Designing a minibinder against TusC

The target is the sulfurtransferase complex subunit TusC from Larsenimonas.

Target sequence: MTRKTLIIVRHPPHGSSWAREGIEAVLVGGALGVPVDVLFDGDGIFCLLPGQEAGALGQKGTLPMLKAFPMYDIDTVLVSRPALEARGLKADALAIDGDVVEPRDCLAHYHSILTF

Starting binder sequence: DIIDELLEAFYRGDIERFVALFKEILQEIIQSKQGDFPQAIFDLYLEIMRKMARSENDSRFSYEIRKAALKLIKEVARELARQ

Predicted starting complex, target first:
């Protein structure tokens, strides 16, 4: 069975570095050729909205890192349907093309799961 | 032991020493020739990031260290692809 890691991003793109740290971990896995997927759940789905290019403190926004995913051979971005619904958002409002899923249906496919 | 030194360099804000130590650890993992060393490197990175998350260091400083670590890992990955 292939070992696969899921990184879950639950923190919003601003107010802390949690979301950035999770997205960077996905980039590291991609750079190494390690099987890794990312799921945006909870407030993490705000990372996928347009206008997240730069932070107020001069830090890079999370959206440019997400747009780099294809260069790292990361082609699976999962988006929590419950998180979207709870926040009144639809998938077509997102700047990133992702697969809308039920988190409970995908967790069993992963050997290792880390939450950010 | 060497991981403790790595974290101590991080807590002191010593980016140059952090990078040097991280390089040493990566080389040791690769030289050990244990089967899935790309996974071992990834697991190491995740462990370090988790420990840094418990730190009260400035987020910009933590960002610079993560950026340096990513750059080193990308260099290793490119070298492996050439084999």
């Amino acid at each position: 069975m292939t070992r696969k890691t899921l990184i879950i991003v639950r923190h919003p793109p601003h107010g802390s570095s949690w979301a950035r740290e999770g997205i960077e971990a996905v980039l590291v896995g991609g750079a190494l050729g390690v099987p890794v997927d990312v799921l945006f759940d909870g407030d993490g789905i705000f990372c996928l909205l347009p206008g997240q290019e730069a932070g107020a403190l001069g830090q890079k926004g999370t959206l440019p890192m997400l747009k780099a995913f294809p260069m790292y051979d990361i082609d699976t971005v999962l988006v929590s349907r419950p998180a979207l619904e709870a926040r009144g958002l639809k998938a077509d409002a997102l700047a990133i093309d992702g697969d809308v899923v039920e988190p409970r249906d995908c967790l069993a496919h992963y050997h290792s799961i880390l939450t950010f | 032991d060497i991981i403790d030194e790595l974290l101590e360099a991080f807590y002191r804000g010593d980016i140059e020493r952090f990078v040097a130590l991280f390089k040493e650890i990566l080389q040791e993992i690769i030289q050990s020739k244990q089967g899935d060393f790309p996974q071992a490197i990834f697991d190491l990175y995740l462990e370090i990031m988790r420990k840094m998350a418990r730190s009260e260091n400035d987020s910009r400083f933590s960002y610079e260290i993560r950026k340096a670590a990513l750059k080193l890992i990308k260099e290793v990955a490119r070298e492996l692809a050439r084999q």

Nothing here rests on binding measurements; every structure and outcome is a prediction.

What happens if the starting binder, our first template, receives F42Y and S59H together? F42, on binder helix 3, rests against the target's T5, V28, G29 and V34, while S59 lies in a loop with no lasting contact. The pair is expected to hurt, and the template stays. The variant cannot be placed reliably on the target. Tyrosine's hydroxyl may be unwelcome among mostly nonpolar neighbours, but this step does not separate the two replacements.

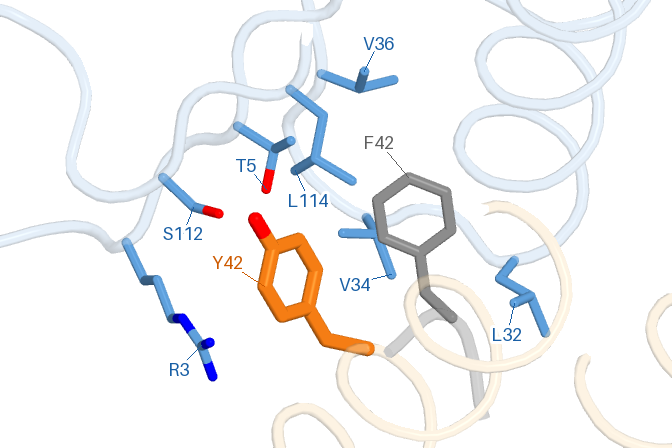
F42Y is overlaid on the earlier pose near target T5, L32, V34 and V36, with the old side chain gray, the new one orange and target residues blue. Dashes in these pictures mark polar contacts in a single prediction; the description keeps to bonds found in a majority of the models.

What about Y63K, on helix 4, where the tyrosine has no regular partner on the target? Predicted binding is about the same, so the template is unchanged. The lysine finds no partner either, which probably explains why its charge matters so little.

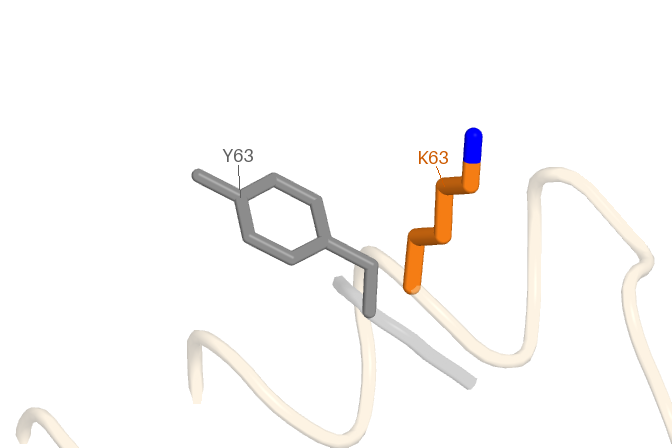
Y63K is shown with the old binder laid onto the new pose and no target residue near enough to draw.

How do Y63F and K74R fare together? Both lie on helix 4, where Y63 has no steady contact and K74 only grazes target Y72. They are expected neither to help nor to hurt, and are left out. F63 remains unengaged and R74 grazes the same tyrosine, although binder A53 loses its contact with target W18. Each replacement seems to preserve too much of the old chemistry to make a difference.

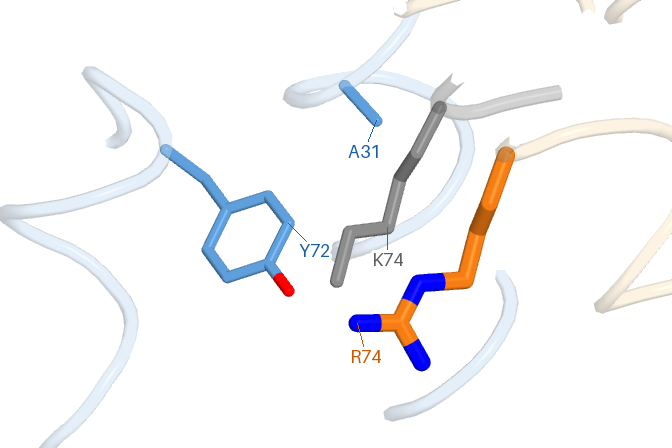
K74R is shown with target A31 and Y72.

What does L70R do, putting a positive charge on helix 4 where leucine just brushes target V28? The variant is a better predicted binder and becomes the template. R70 forms salt bridges with target E21 and E24 and lies against E24 and V28. Arginine probably suits this boundary between nonpolar and acidic surface: its hydrocarbon stem can cover the valine while its charged tip reaches the glutamates.

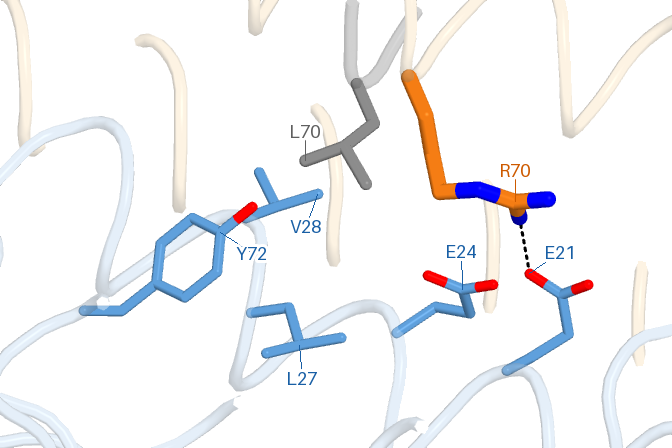
L70R is shown with target E21, E24, L27, V28 and Y72.

And I41Q, on helix 3, where isoleucine leans on target L32? This replacement is expected to hurt badly and is discarded. No dependable bound arrangement emerges, so there are no new contacts to read. A likely explanation is that the target's leucine needs a hydrophobic partner, whereas a glutamine amide is costly to pull out of water unless it gains hydrogen bonds.

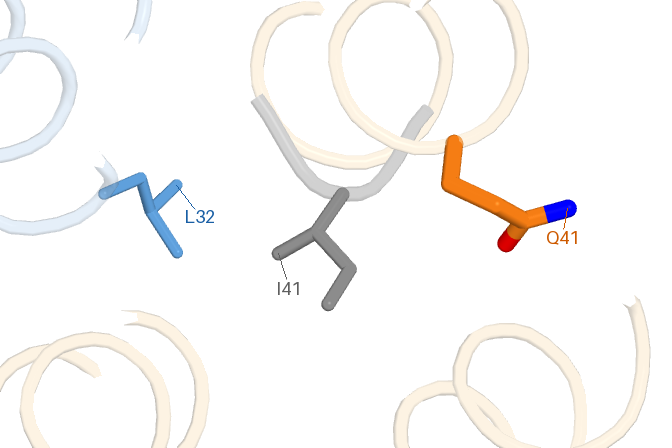
I41Q is shown beside target L32, with the variant laid onto the earlier pose.

Suppose helix 3 takes P38G and R50Q: what follows? P38 lightly touches target L32 and V34, and R50 lies against target L114. There is no appreciable change in predicted binding, and neither replacement is kept. G38 retains the light contacts, while Q50 still meets L114 and adds a hydrogen bond to the backbone of target T115. A new hydrogen bond need not bring a gain, perhaps because it merely replaces one made with water.

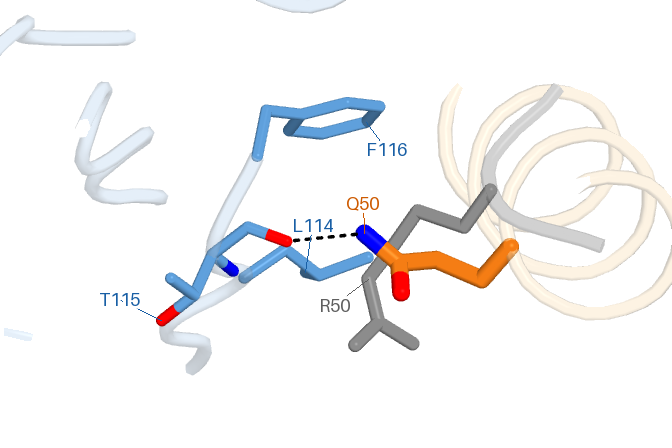
R50Q is shown with target L114, T115 and F116.

What comes of F37W on helix 3 with N57P in a loop, when neither old residue holds a steady contact with the target? Together they are expected to help, and both join R70 in the template. W37 skims target L32. P57 settles against target W18, its backbone hydrogen bonds to target S17, and neighbouring binder D58 now meets target S16. Proline restricts backbone motion and often sits well against aromatic rings, so it may hold the loop in a useful shape. The credit still belongs to the pair, since neither was tried alone.

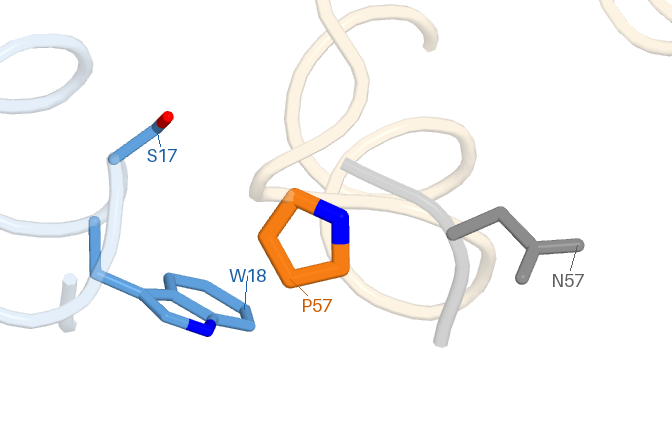
N57P is shown with target S17 and W18, with the old binder laid onto the new pose.

How does helix 4 respond to Y63I and R66L? In the present template Y63 touches target Q59, and R66 lies along target E21. The result is a comparable predicted binder, and the template stands. I63 has only glancing contact with target S17 and E21, and L66 still meets E21. Elsewhere, binder M49 gains contacts with target E21 and F116, while P57 loses its hydrogen bond to S17. These gains and losses may roughly cancel.

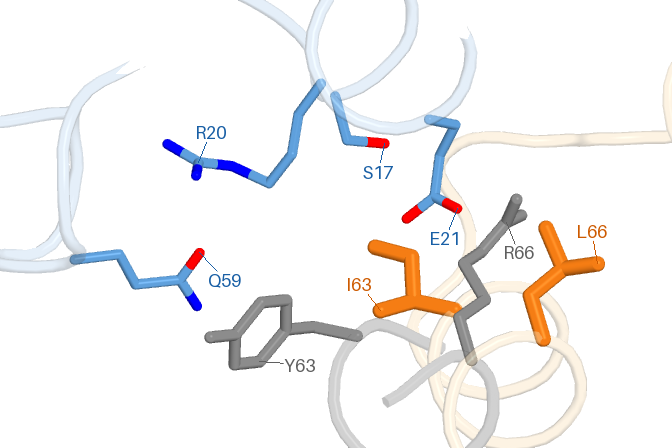
Y63I and R66L are shown with target S17, R20, E21 and Q59.

What would you expect from P38F with R66H? P38, early in helix 3, now rests on target L32, and R66 on helix 4 contacts target E21. This variant is a far poorer predicted binder and is dropped. Its position on the target is too uncertain to assign contacts. Earlier variants tolerated glycine at 38 and leucine at 66, so neither original side chain looks indispensable. A bulky phenyl ring at 38 may crowd the interface, but the histidine could also be responsible.

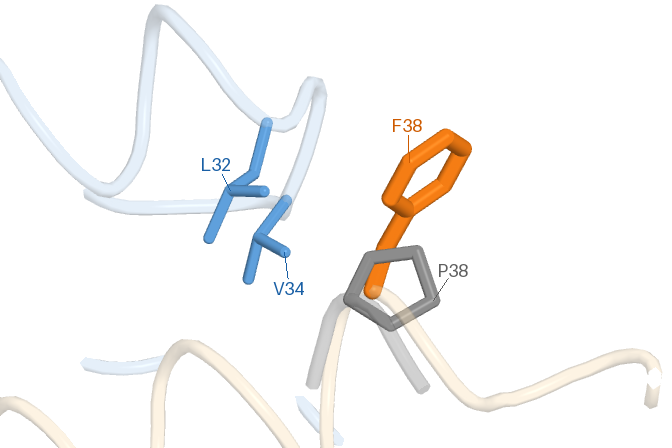
P38F is shown with target L32 and V34.

What if F42Q is combined with R70M? F42 sits among target T5, V28, G29, L32, V34 and V36, while R70 bridges to target E21 and E24 and covers V28. The step is expected to hurt greatly, so both original residues stay. The binder shifts on the target, and Q42 holds no stable contact. M70 still lies against E24 and V28 but cannot form salt bridges. Binder Y45 rearranges its contacts, and L46 and A53 come away from target L114 and W18, respectively. Losing an aromatic anchor and losing charge pairing are both plausible causes, and their shares cannot be separated.

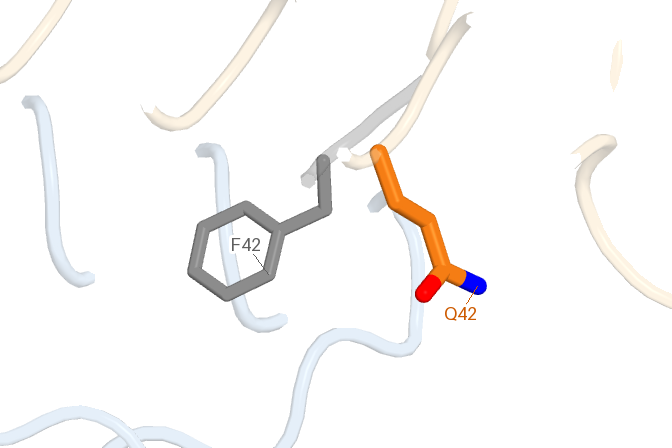
F42Q is shown with the old binder laid onto the new pose and no target residue within drawing range.

How does A53L turn out, enlarging a helix 3 alanine that touches target W18? It gives a better predicted binder and is carried into the template. L53 keeps W18 and also reaches target S17, E21 and F116. Binder R66 gains a hydrogen bond to S17, while D58 lets go of target S16. Leucine probably fills space that a methyl group left open, burying more of the target's aromatic surface while remaining well suited to a helix.

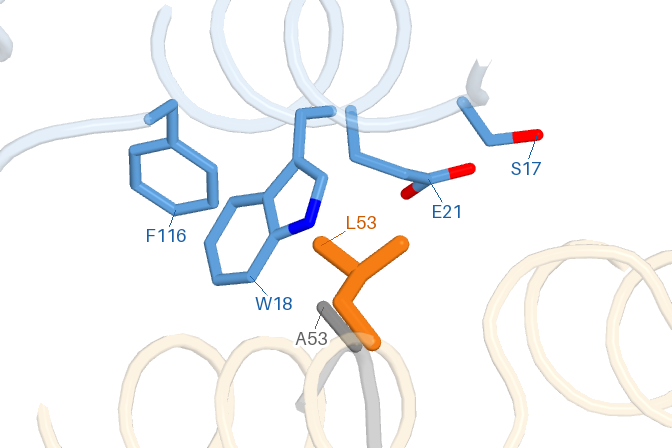
A53L is shown with target S17, W18, E21 and F116.

What is the effect of I2V on helix 1 and E24A on helix 2? Neither the binder's I2 nor its own E24 maintains contact with the target. Predicted binding stays level, and the pair is not adopted. V2 and A24 are equally uninvolved, so the interface presumably feels little of the change.

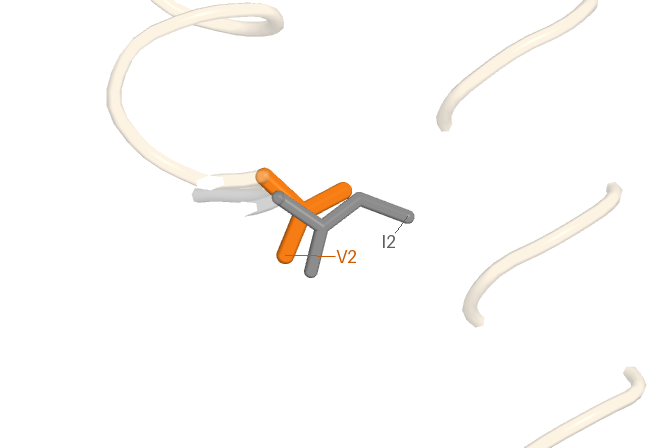
I2V is shown with no target residue close enough to draw.

Where does Y63E lead, given that this helix 4 tyrosine has no persistent contact in the current template? It is expected to make little difference, and tyrosine stays. E63 does touch target Q59 and hydrogen bond to it. With lysine, phenylalanine and isoleucine also appearing here in neutral steps, position 63 seems peripheral enough that such contacts count for little.

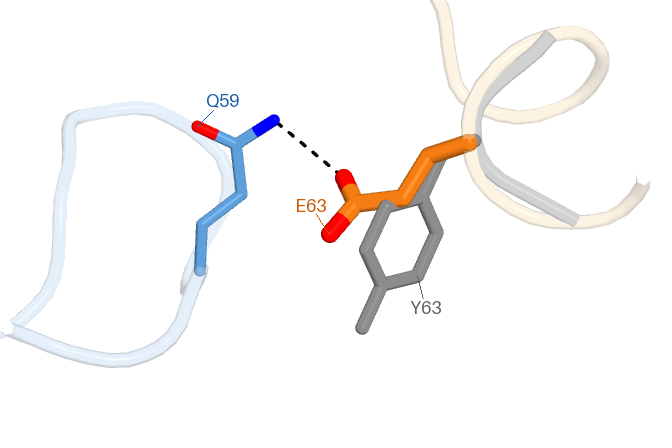
Y63E is shown with target Q59.

What happens with I41Y, an aromatic ring in place of the isoleucine that meets target L32? A poorer predicted binder results, and the template keeps I41. Y41 still contacts L32, but binder R70 loses its salt bridge to target E24, and both R70 and I73 leave target V28. Binder K33 also comes near target R3, a like charge. New contacts from binder D58 and Y63 apparently do not compensate. The larger ring may disturb the binder's seating, which, together with the glutamine result, suggests that both shape and nonpolar character matter here.

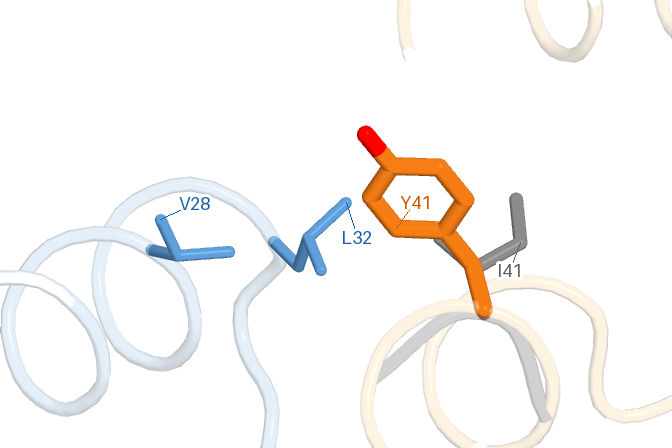
I41Y is shown with target V28 and L32.

What does R50Q do on its own? By now R50, on helix 3, lies against target L114 and F116 and hydrogen bonds to the backbone of target T115. The variant is an equivalent predicted binder and is not carried forward. Q50 reproduces all of those contacts, suggesting that a long side chain with a polar end serves here whether or not it is charged.

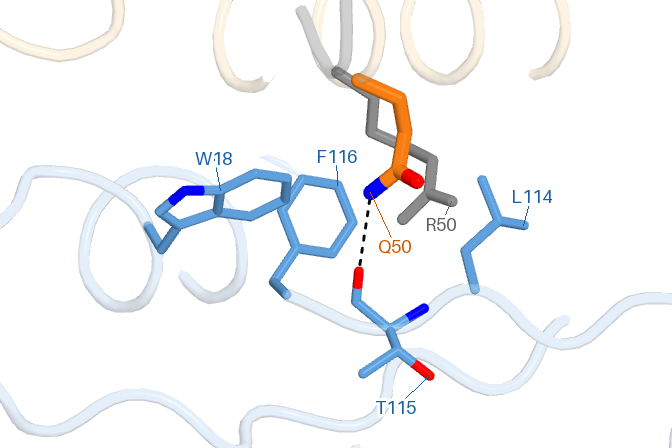
R50Q is shown with target W18, L114, T115 and F116.

And if R50Q comes with A77I? R50 has the contacts just described, and A77 on helix 4 sits against target A31 and L32. Again the expected effect is negligible, and the template holds. Q50 retains the arginine's partners, and I77 retains the alanine's. The extra bulk at 77 reaches no additional target residue, which may be why it brings no gain.

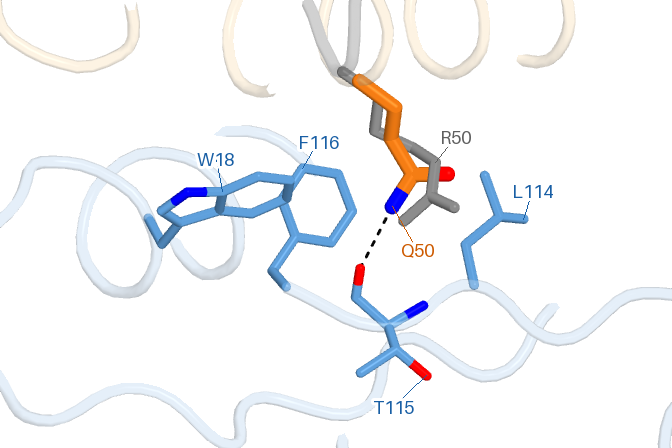
R50Q, from the paired step, is shown with target W18, L114, T115 and F116.

What about L46Q, where the helix 3 leucine nestles against target I7, L114 and F116? The replacement is expected to hurt, and leucine is retained. Q46 keeps only L114. Binder F42, R50 and L53 also lose their respective contacts with target V28, L114 and F116, though some new contacts appear, including a hydrogen bond from binder Y45 to target E21. A polar amide probably matches these hydrophobic strand residues poorly and loosens the packing around it.

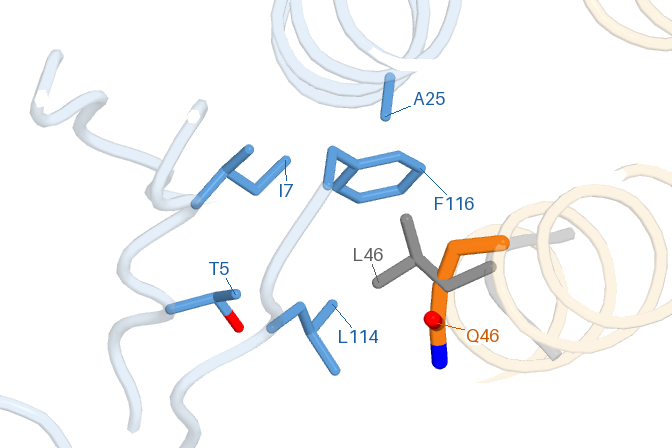
L46Q is shown with target T5, I7, A25, L114 and F116.

The best design overall carries F37W, A53L, N57P and L70R. It is a far better predicted binder than the starting design, and its interface is modelled with confidence.

Final binder sequence: DIIDELLEAFYRGDIERFVALFKEILQEIIQSKQGDWPQAIFDLYLEIMRKMLRSEPDSRFSYEIRKAARKLIKEVARELARQ

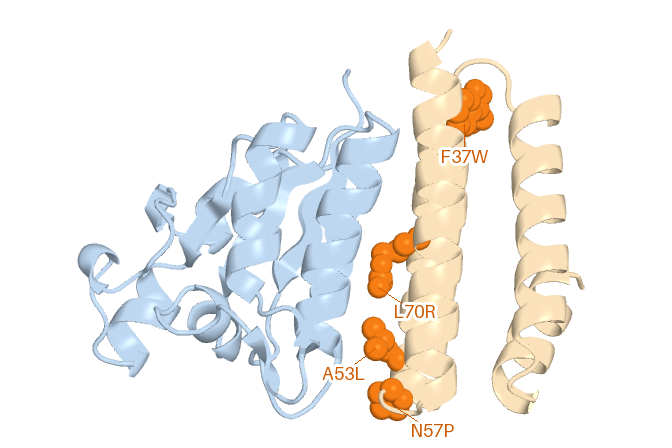
The whole final complex is shown with the target pale blue, the binder pale orange and the side chains that differ from the start as orange spheres.

What, then, does TusC want from a binder? The predictions favor a hydrophobic face on helix 3. Binder I41 supplies a compact nonpolar partner for target L32, and F42 a plain aromatic ring among target V28, G29, V34 and their neighbours. Y45 covers target A25 and V28, L46 meets target I7, L114 and F116, and leucine at 53 reaches target W18 and F116. At 50, either arginine or glutamine can hydrogen bond to the target's T115 backbone.

On helix 4, the predictions favor arginine at 70, pairing with target E21 and E24. R66 also pairs with E21, although leucine was tolerated there in one combination, and I73 and A77 extend the nonpolar contact across target V28, A31 and L32. W37 and P57 are favored as a pair, though neither is among the main contacts of the final model, and position 63 accepts varied chemistry.

The predictions argue against glutamine at 41 or 46 and tyrosine at 41. With less certainty, because the replacements came in pairs, they also argue against a more polar residue at 42, removing the charge at 70, and combining phenylalanine at 38 with histidine at 66.